Editing a nanobody against ribosomal protein bL21

The starting design was a nanobody modelled against bL21, a protein of the large subunit of the bacterial ribosome. It sat mainly through CDR2, on a patch of strands and loops rich in acidic residues. All structures and binding effects described here were computed, not measured.

Target sequence: MYAVFQSGGKQHRVSEGQTIRLEKLDIATGETVEFDQVLMVANGDDIKIGAPVVEGVKIKAEVVAHGRGEKIKIVKFRRRKHSRKQQGHRQWFTDVKITGIA

Starting binder sequence: QVQLQESGGGLVQPGGSLRLSCAASGFTFDDYTMSWVRQAPGEGREWVSSIQDRIYAKYYADSVKGRFTIARDNVKNTLYLLMDSLKSDDTAVYYCARGKYGRRYEFDSWGQGTQVTVSS

Backbone model:
């Protein structure tokens, strides 16, 4: 069984027990979060497609960790001019374990 | 200027349901975490539920999990609280509150509140 839900302009395909990385959530480790922008649910041959969302279905998750991604270094060289490096694009993230799809 | 206007409160029997609404204006609604906070007679304010900005992450106090559903409509700039299986302990004034980005439980704007009374 898996579902696709939308959060932060991104779609996430998930199954129960899976850990996924999301944009920062403002909630402590060990706390629970719910998402209900569910676009589809597949349970074997039983497939439900949202129009636009599947009603009555939630994704439940538990916060596992918060963290900060590595800096992304963007280096551009020009023969006559050095472009400034774009440094420090550290994105905060939250890892969550999917505890339920229902 | 930020305005939050709650509605939908009322008197209901235990086990009943209510839907609260909060009409928002004067700010970019989908950039903010919105919350419901309640205050029972003679008590301090108690956080009930939040829905994070454009991420749509939903959080609930343990006392309401499984009974309340928070939602937002970013087209209508409206926050909702669907309350089911109401108990007498849910009797309170319910406030709509705007949170600071990235700071849960820190609110910079409040509505006037709407009374919910659950009596048997």
């Amino acid at each position: 069984m898996y579902a696709v839900f939308q959060s932060g302009g991104k779609q996430h395909r998930v199954s129960e027990g899976q850990t996924i990385r999301l944009e920062k959530l403002d909630i402590a480790t060990g706390e629970t979060v719910e998402f209900d922008q569910v676009l589809m649910v597949a349970n074997g041959d039983d497939i439900k497609i949202g129009a636009p969302v599947v009603e009555g279905v939630k994704i439940k998750a538990e916060v596992v960790a918060h963290g900060r991604g590595e800096k992304i270094k963007i280096v551009k060289f020009r023969r006559r001019k050095h472009s400034r490096k774009q440094q420090g694009h550290r994105q905060w993230f939250t890892d969550v374990k999917i505890t339920g799809i229902a | 200027q930020v305005q939050l206007q709650e509605s939908g409160g009322g008197l209901v029997q235990p086990g009943g349901s209510l839907r609260l609404s909060c009409a928002a204006s004067g700010f970019t609604f989908d950039d903010y975490t919105m919350s419901w906070v309640r205050q029972a007679p003679g008590e301090g304010r108690e956080w009930v539920s939040s829905i994070q900005d454009r991420i749509y992450a939903k959080y609930y106090a343990d006392s309401v999990k499984g009974r309340f559903t928070i939602a937002r409509d970013n087209v209508k700039n409206t926050l909702y609280l669907l309350m089911d299986s109401l108990k007498s302990d849910d009797t309170a004034v319910y406030y709509c509150a705007r949170g600071k980005y990235g700071r849960r439980y820190e609110f910079d704007s409040w509505g006037q509140g709407t009374q919910v009374t659950v009596s048997s």

Residues are numbered sequentially along each chain, without an antibody numbering scheme. Binder Gln52 hydrogen-bonded to the backbone of target Lys24 and Asp26. Binder Lys58 paired its backbone with that of target Glu34 and formed a salt bridge with Asp36. Nearby, binder Tyr56, Ala57 and Tyr59 rested against target Gln37, Phe35 and the pair Ile27 and Val33, respectively. Each design was made from, and compared with, the best so far, called the incumbent.

The first edit, G102D, replaced a CDR3 glycine that grazed target Lys24 and Asp26. Following it, the binder was predicted to bind less tightly. Asp102 formed a salt bridge with target Lys24, but binder Tyr56 lost its contact with target Gln37. The new charge pair may not have repaid that loss or the reduced backbone freedom.

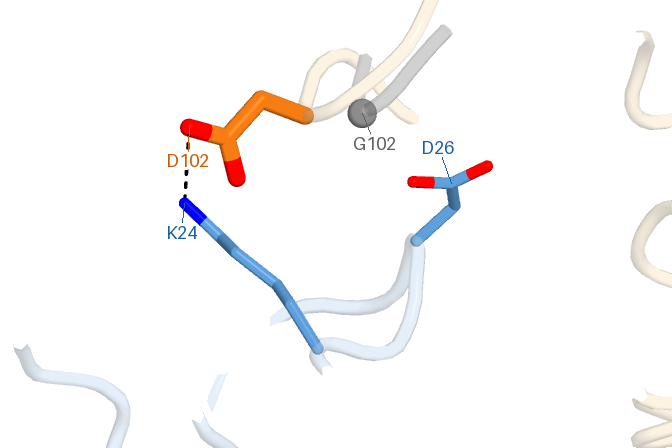
G102D beside target Lys24 and Asp26, with the old binder laid onto the new pose, the old residue in gray, the new in orange and the target's in blue. The close-ups each come from a single predicted structure, whose polar contacts are dashed; the text counts only contacts that most of the models share.

Q52W replaced the glutamine that bonded to the target backbone and lay against Leu25 and Asp26. Its computed effect was to reduce binding. No reliable pose emerged, though tryptophan plausibly could not reproduce the bonds of a slender amide.

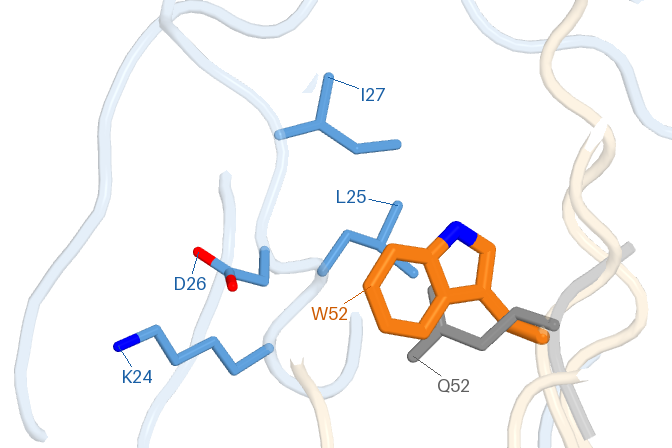
Q52W with target Lys24, Leu25, Asp26 and Ile27.

I55L changed a CDR2 isoleucine that made a backbone hydrogen bond to target Ser7. The modelled complex was likely tighter, and this design became the incumbent. Leu55 kept the bond and also packed against target Glu23. Moving the side-chain branch one carbon outward apparently improved the fit.

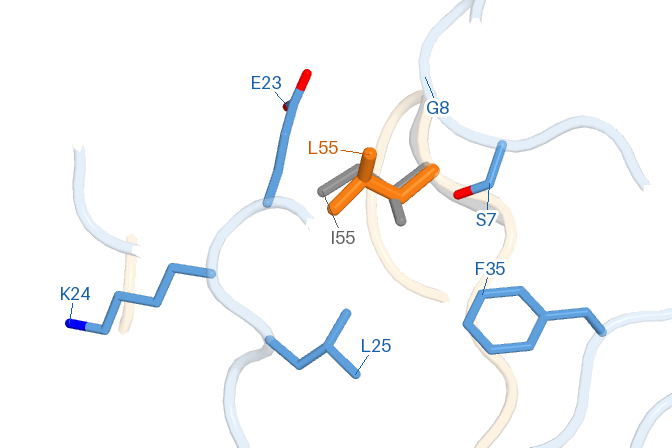
I55L with target Ser7, Gly8, Glu23 and Leu25.

A57E and Y59R together changed the residues lying against target Phe35, Ile27 and Val33. Predicted binding suffered greatly. The binder could not be placed with confidence. Putting charges against nonpolar side chains was probably costly, although the two effects could not be separated.

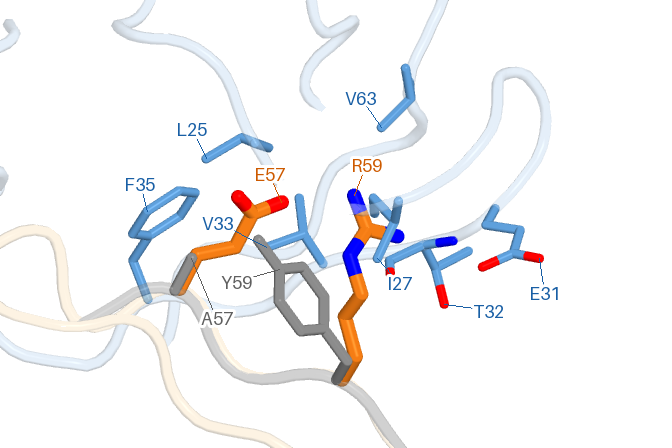
A57E and Y59R laid onto the earlier pose, near target Ile27, Glu31, Val33 and Phe35.

T33N changed a CDR1 threonine that brushed target Asp26, while L55I reverted the leucine touching target Glu23. In the model, the pair appeared to leave the binder worse at binding. Asn33 hydrogen-bonded to target Asp26, but Ile55 gave up the Glu23 contact. Given the earlier comparison at position 55, the reversion could explain the decline.

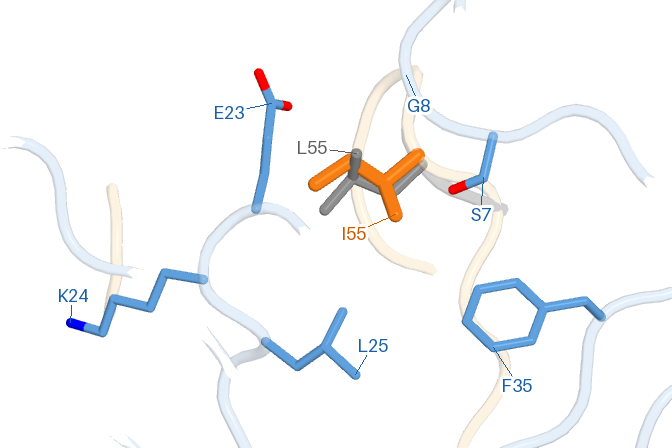
L55I with target Ser7, Gly8, Glu23 and Leu25.

Y56L and Y59R replaced two tyrosines, one against target Gln37 and the other against Ile27 and Val33. The predicted change in binding was a decrease. Both new residues kept those partners, and Arg59 added a salt bridge with target Glu31. Other contacts formed too, but binder Gln52 stopped packing against target Asp26. Neither edit could be blamed alone.

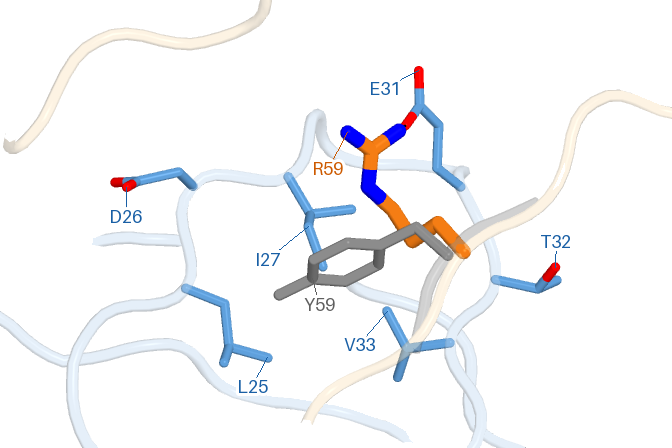
Y59R with target Ile27, Glu31 and Val33.

L55N put an amide in place of the leucine beside target Ser7 and Glu23. After this edit, the binder was expected to bind far less tightly. There was no dependable pose to inspect. Because asparagine resembles leucine in shape, the loss of nonpolar surface was a likely cause.

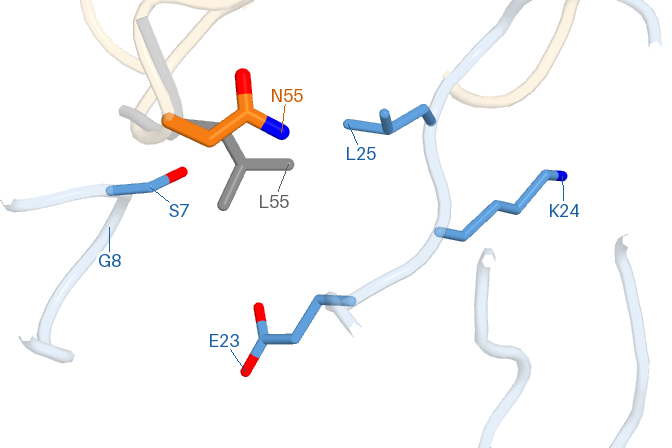
L55N with target Ser7, Glu23 and Leu25.

Y59M exchanged the ring lying on target Ile27 and Val33 for a flexible chain. The effect was to reduce predicted binding. Met59 reached both residues, but binder Gln52 lost its bonds to the target backbone, while binder Leu55 and Arg103 gained contacts. The rigid ring may have helped to position the rest of CDR2.

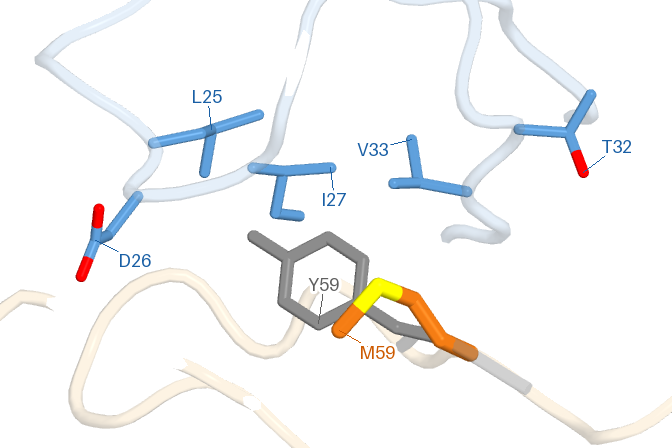
Y59M with target Asp26, Ile27 and Val33.

Q52R altered the glutamine bonded to the backbone of target Lys24 and Asp26. The complex was predicted to be much looser than the incumbent's. No trustworthy pose was found. Although a positive charge might seem suited to an acidic patch, arginine, like tryptophan, was probably too large to make the same bonds.

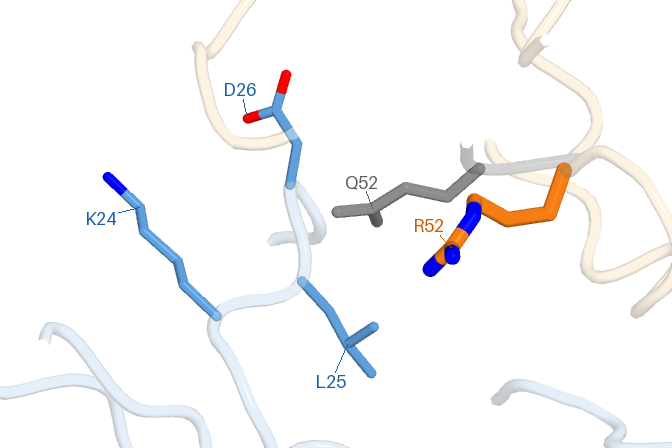
Q52R with target Lys24, Leu25 and Asp26.

Y56V shortened the side chain resting on target Gln37. Here, computed binding suffered badly. Val56 only skimmed the target from Glu34 to Gln37, suggesting that a short side chain branched close to the backbone lacked the necessary reach.

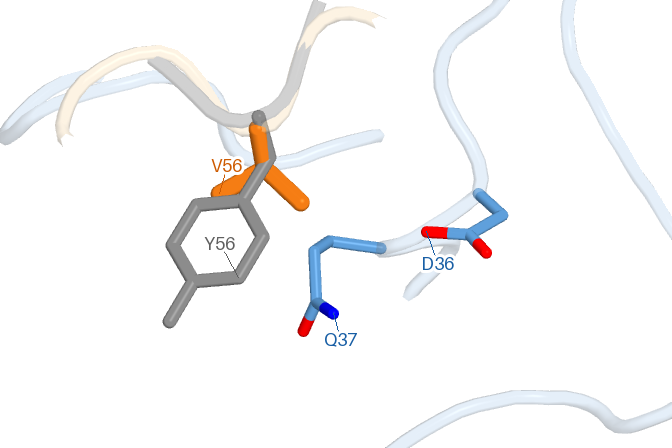
Y56V with target Asp36 and Gln37.

L55D introduced an acid where leucine had met target Ser7 and Glu23. In the model, this left the binder far worse at binding. Its placement was uncertain, but aspartate would both remove nonpolar surface and risk repulsion from target Glu23.

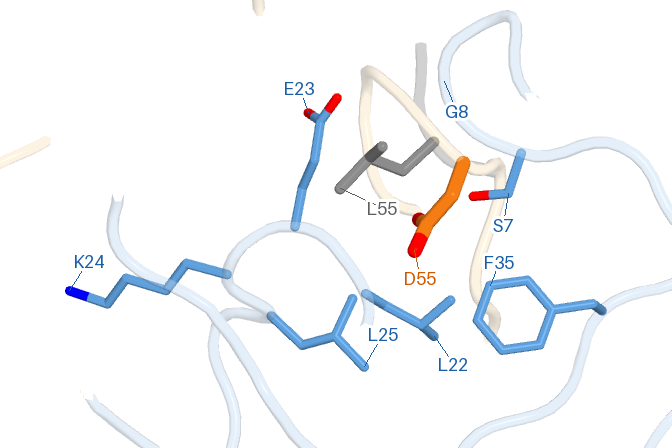
L55D laid onto the earlier pose, near target Ser7, Glu23 and Leu25.

R54Y and L55S changed an arginine whose backbone bonded to that of target Gly8, along with the leucine against target Glu23. The computed change in binding was a large decrease. No pose was convincing. Serine fitted the pattern of small polar residues faring poorly at position 55, though Tyr54 may also have contributed.

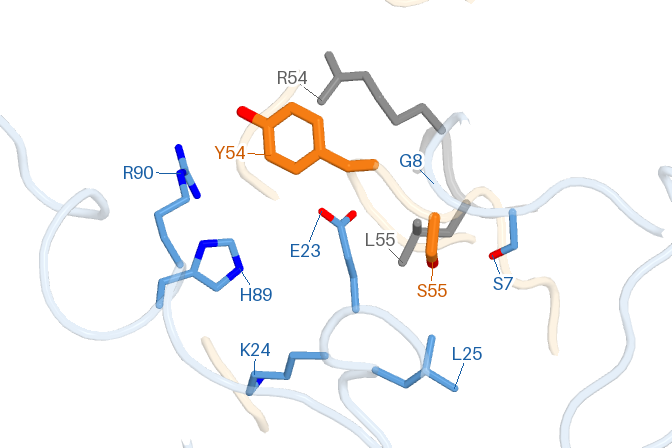
R54Y and L55S with target Ser7, Gly8, Glu23, His89 and Arg90.

L55H substituted a polar ring for the same leucine beside target Ser7 and Glu23. Following the edit, the binder was predicted to hold less tightly. His55 kept the backbone bond, made a further hydrogen bond to target Ser7, and lay against Gly8, Glu23 and Leu25. These contacts did not explain the decline; stripping water from the ring may have cost more than they returned.

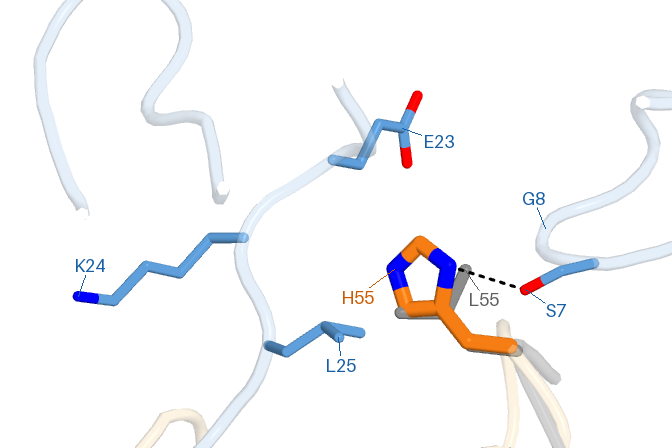
L55H with target Ser7, Gly8, Glu23 and Leu25.

Y105G removed a CDR3 side chain that had no lasting contact with the target. Its effect was to improve predicted binding, and the design became the incumbent, carrying I55L as well. Gly105 also had no steady partner, and binder Arg104 ceased packing against target Asp26. The contacts offered no explanation, although glycine might have eased strain in the loop.

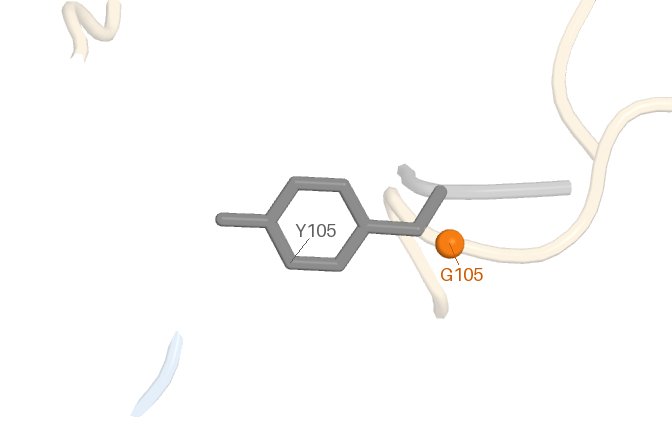
Y105G, with no target residue near enough to be drawn.

R54T replaced an arginine that by now only grazed target Gly8. The modelled complex was likely far looser. Thr54 made a backbone bond with target Gly8, but binder Thr33 and Tyr59 lost the hydrogen bonds they made to target Asp26 in the incumbent. Those losses, or the removal of positive charge near an acidic surface, may have been responsible.

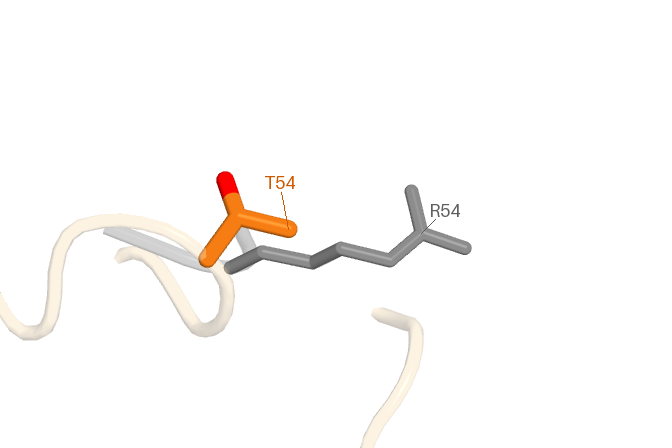
R54T, with no target residue within drawing range.

K100E and Y101P changed a CDR3 lysine with no regular target partner and a tyrosine lying against target Asp26. Predicted binding suffered severely, and the pose was unresolved. The acid might have been repelled by the target, or proline might have distorted the loop while removing a useful ring.

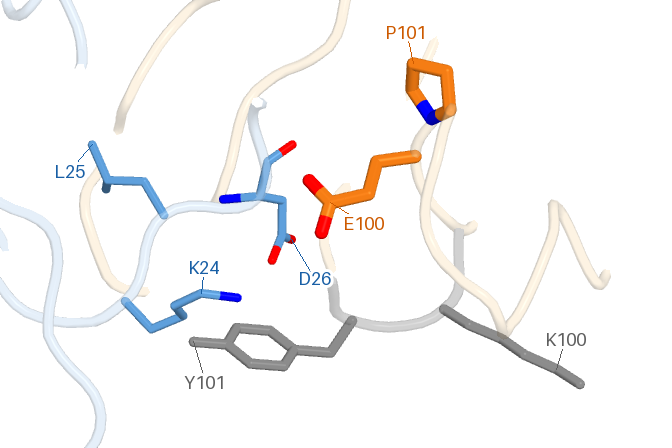
K100E and Y101P laid onto the earlier pose, near target Lys24, Leu25 and Asp26.

D53I and Y56L changed a CDR2 aspartate with no persistent target contact and a tyrosine that now merely brushed target Glu34, Phe35 and Gln37. In the model, the pair appeared to leave the binder better at binding, and both edits joined the incumbent. Leu56 packed against target Gln37, while Ile53 found no steady partner. Binder Arg54 gained a salt bridge with target Glu23, and binder Tyr59 lost its bond to the target backbone. Removing the neighbouring acid may have freed Arg54, but neither edit could be credited alone.

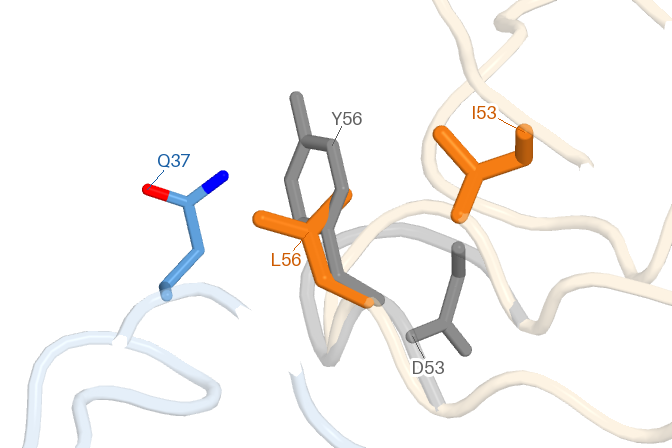
D53I and Y56L with target Gln37.

Q52Y and K58R altered the glutamine bonded to target Lys24 and Asp26 and the lysine engaging target Glu34 and Asp36. The predicted change in binding was a steep decrease. Arg58 kept the backbone bond and salt bridge but lost lysine's packing. Tyr52 hydrogen-bonded to target Glu23 and touched Leu25, giving up the backbone bonds, and binder Thr33 released target Asp26. The result agreed with the other large residues at position 52, although K58R may have shared the blame.

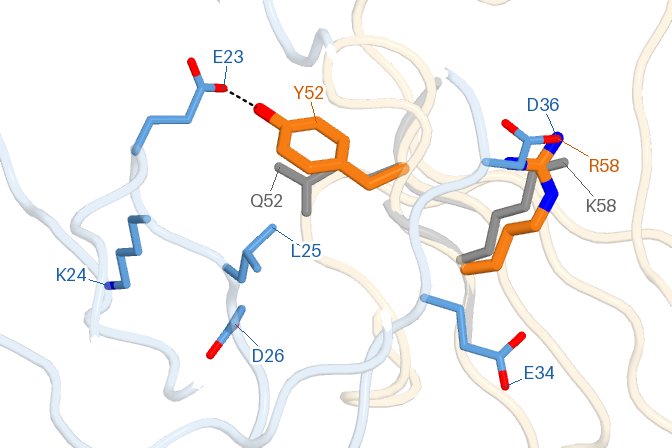
Q52Y and K58R with target Glu23, Lys24, Asp26, Glu34 and Asp36.

Y59E placed an acid where tyrosine covered target Ile27 and Val33. With this edit, the binder was expected to bind much less tightly. Glu59 kept the Ile27 contact, lost Val33 and came close to target Glu31, while binder Gln52 and Thr33 lost their hydrogen bonds to the target. Like charges and poorer packing probably unsettled the wider interface.

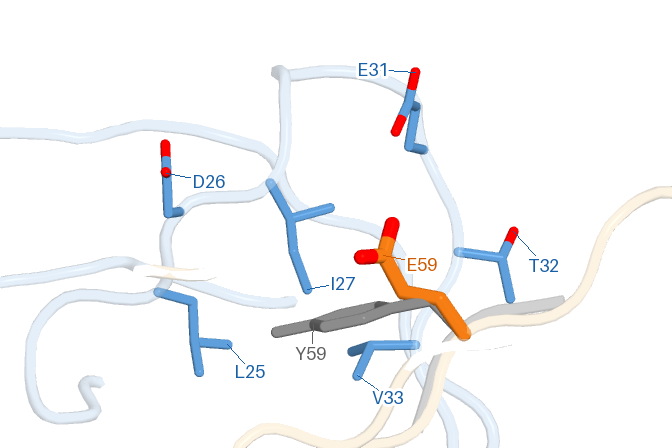
Y59E with target Ile27, Glu31 and Val33.

The best design overall carried D53I, I55L, Y56L and Y105G. It was predicted to bind far better than the start, with a confidently modelled interface.

Final binder sequence: QVQLQESGGGLVQPGGSLRLSCAASGFTFDDYTMSWVRQAPGEGREWVSSIQIRLLAKYYADSVKGRFTIARDNVKNTLYLLMDSLKSDDTAVYYCARGKYGRRGEFDSWGQGTQVTVSS

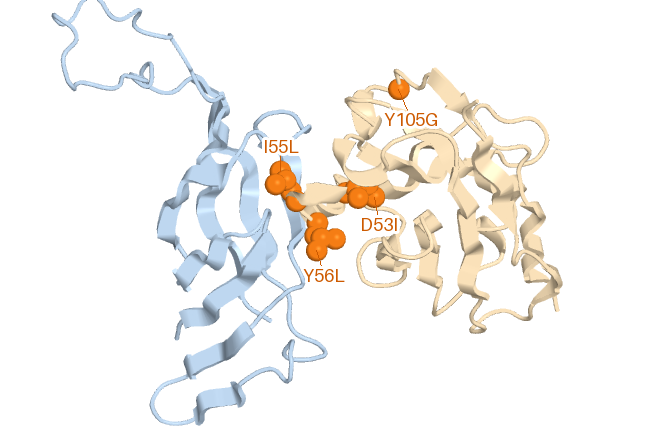
The whole final complex, with the target pale blue, the binder pale orange and side chains differing from the start as orange spheres.

For this target, the predictions favored an interface carried by binder CDR2. They preferred glutamine at 52 to bond with the target backbone, leucine at 55 against target Glu23, and tyrosine at 59 over target Ile27 and Val33. Position 56 suited a side chain able to reach target Gln37, such as leucine or tyrosine. The best design also kept Ala57 against target Phe35, and Thr33 and Tyr101 against target Asp26, while its Arg54, Lys58 and Arg103 paired with target Glu23, Asp36 and Glu31, respectively. Away from direct contact, glycine was favored at 105, as was isoleucine at 53 in combination with Leu56.

The predictions disfavored bulky residues at binder position 52, polar ones at 55, valine at 56, threonine at 54 and acids at 59 or 102. An added salt bridge or hydrogen bond did not by itself improve predicted binding, particularly when existing contacts were lost along the way.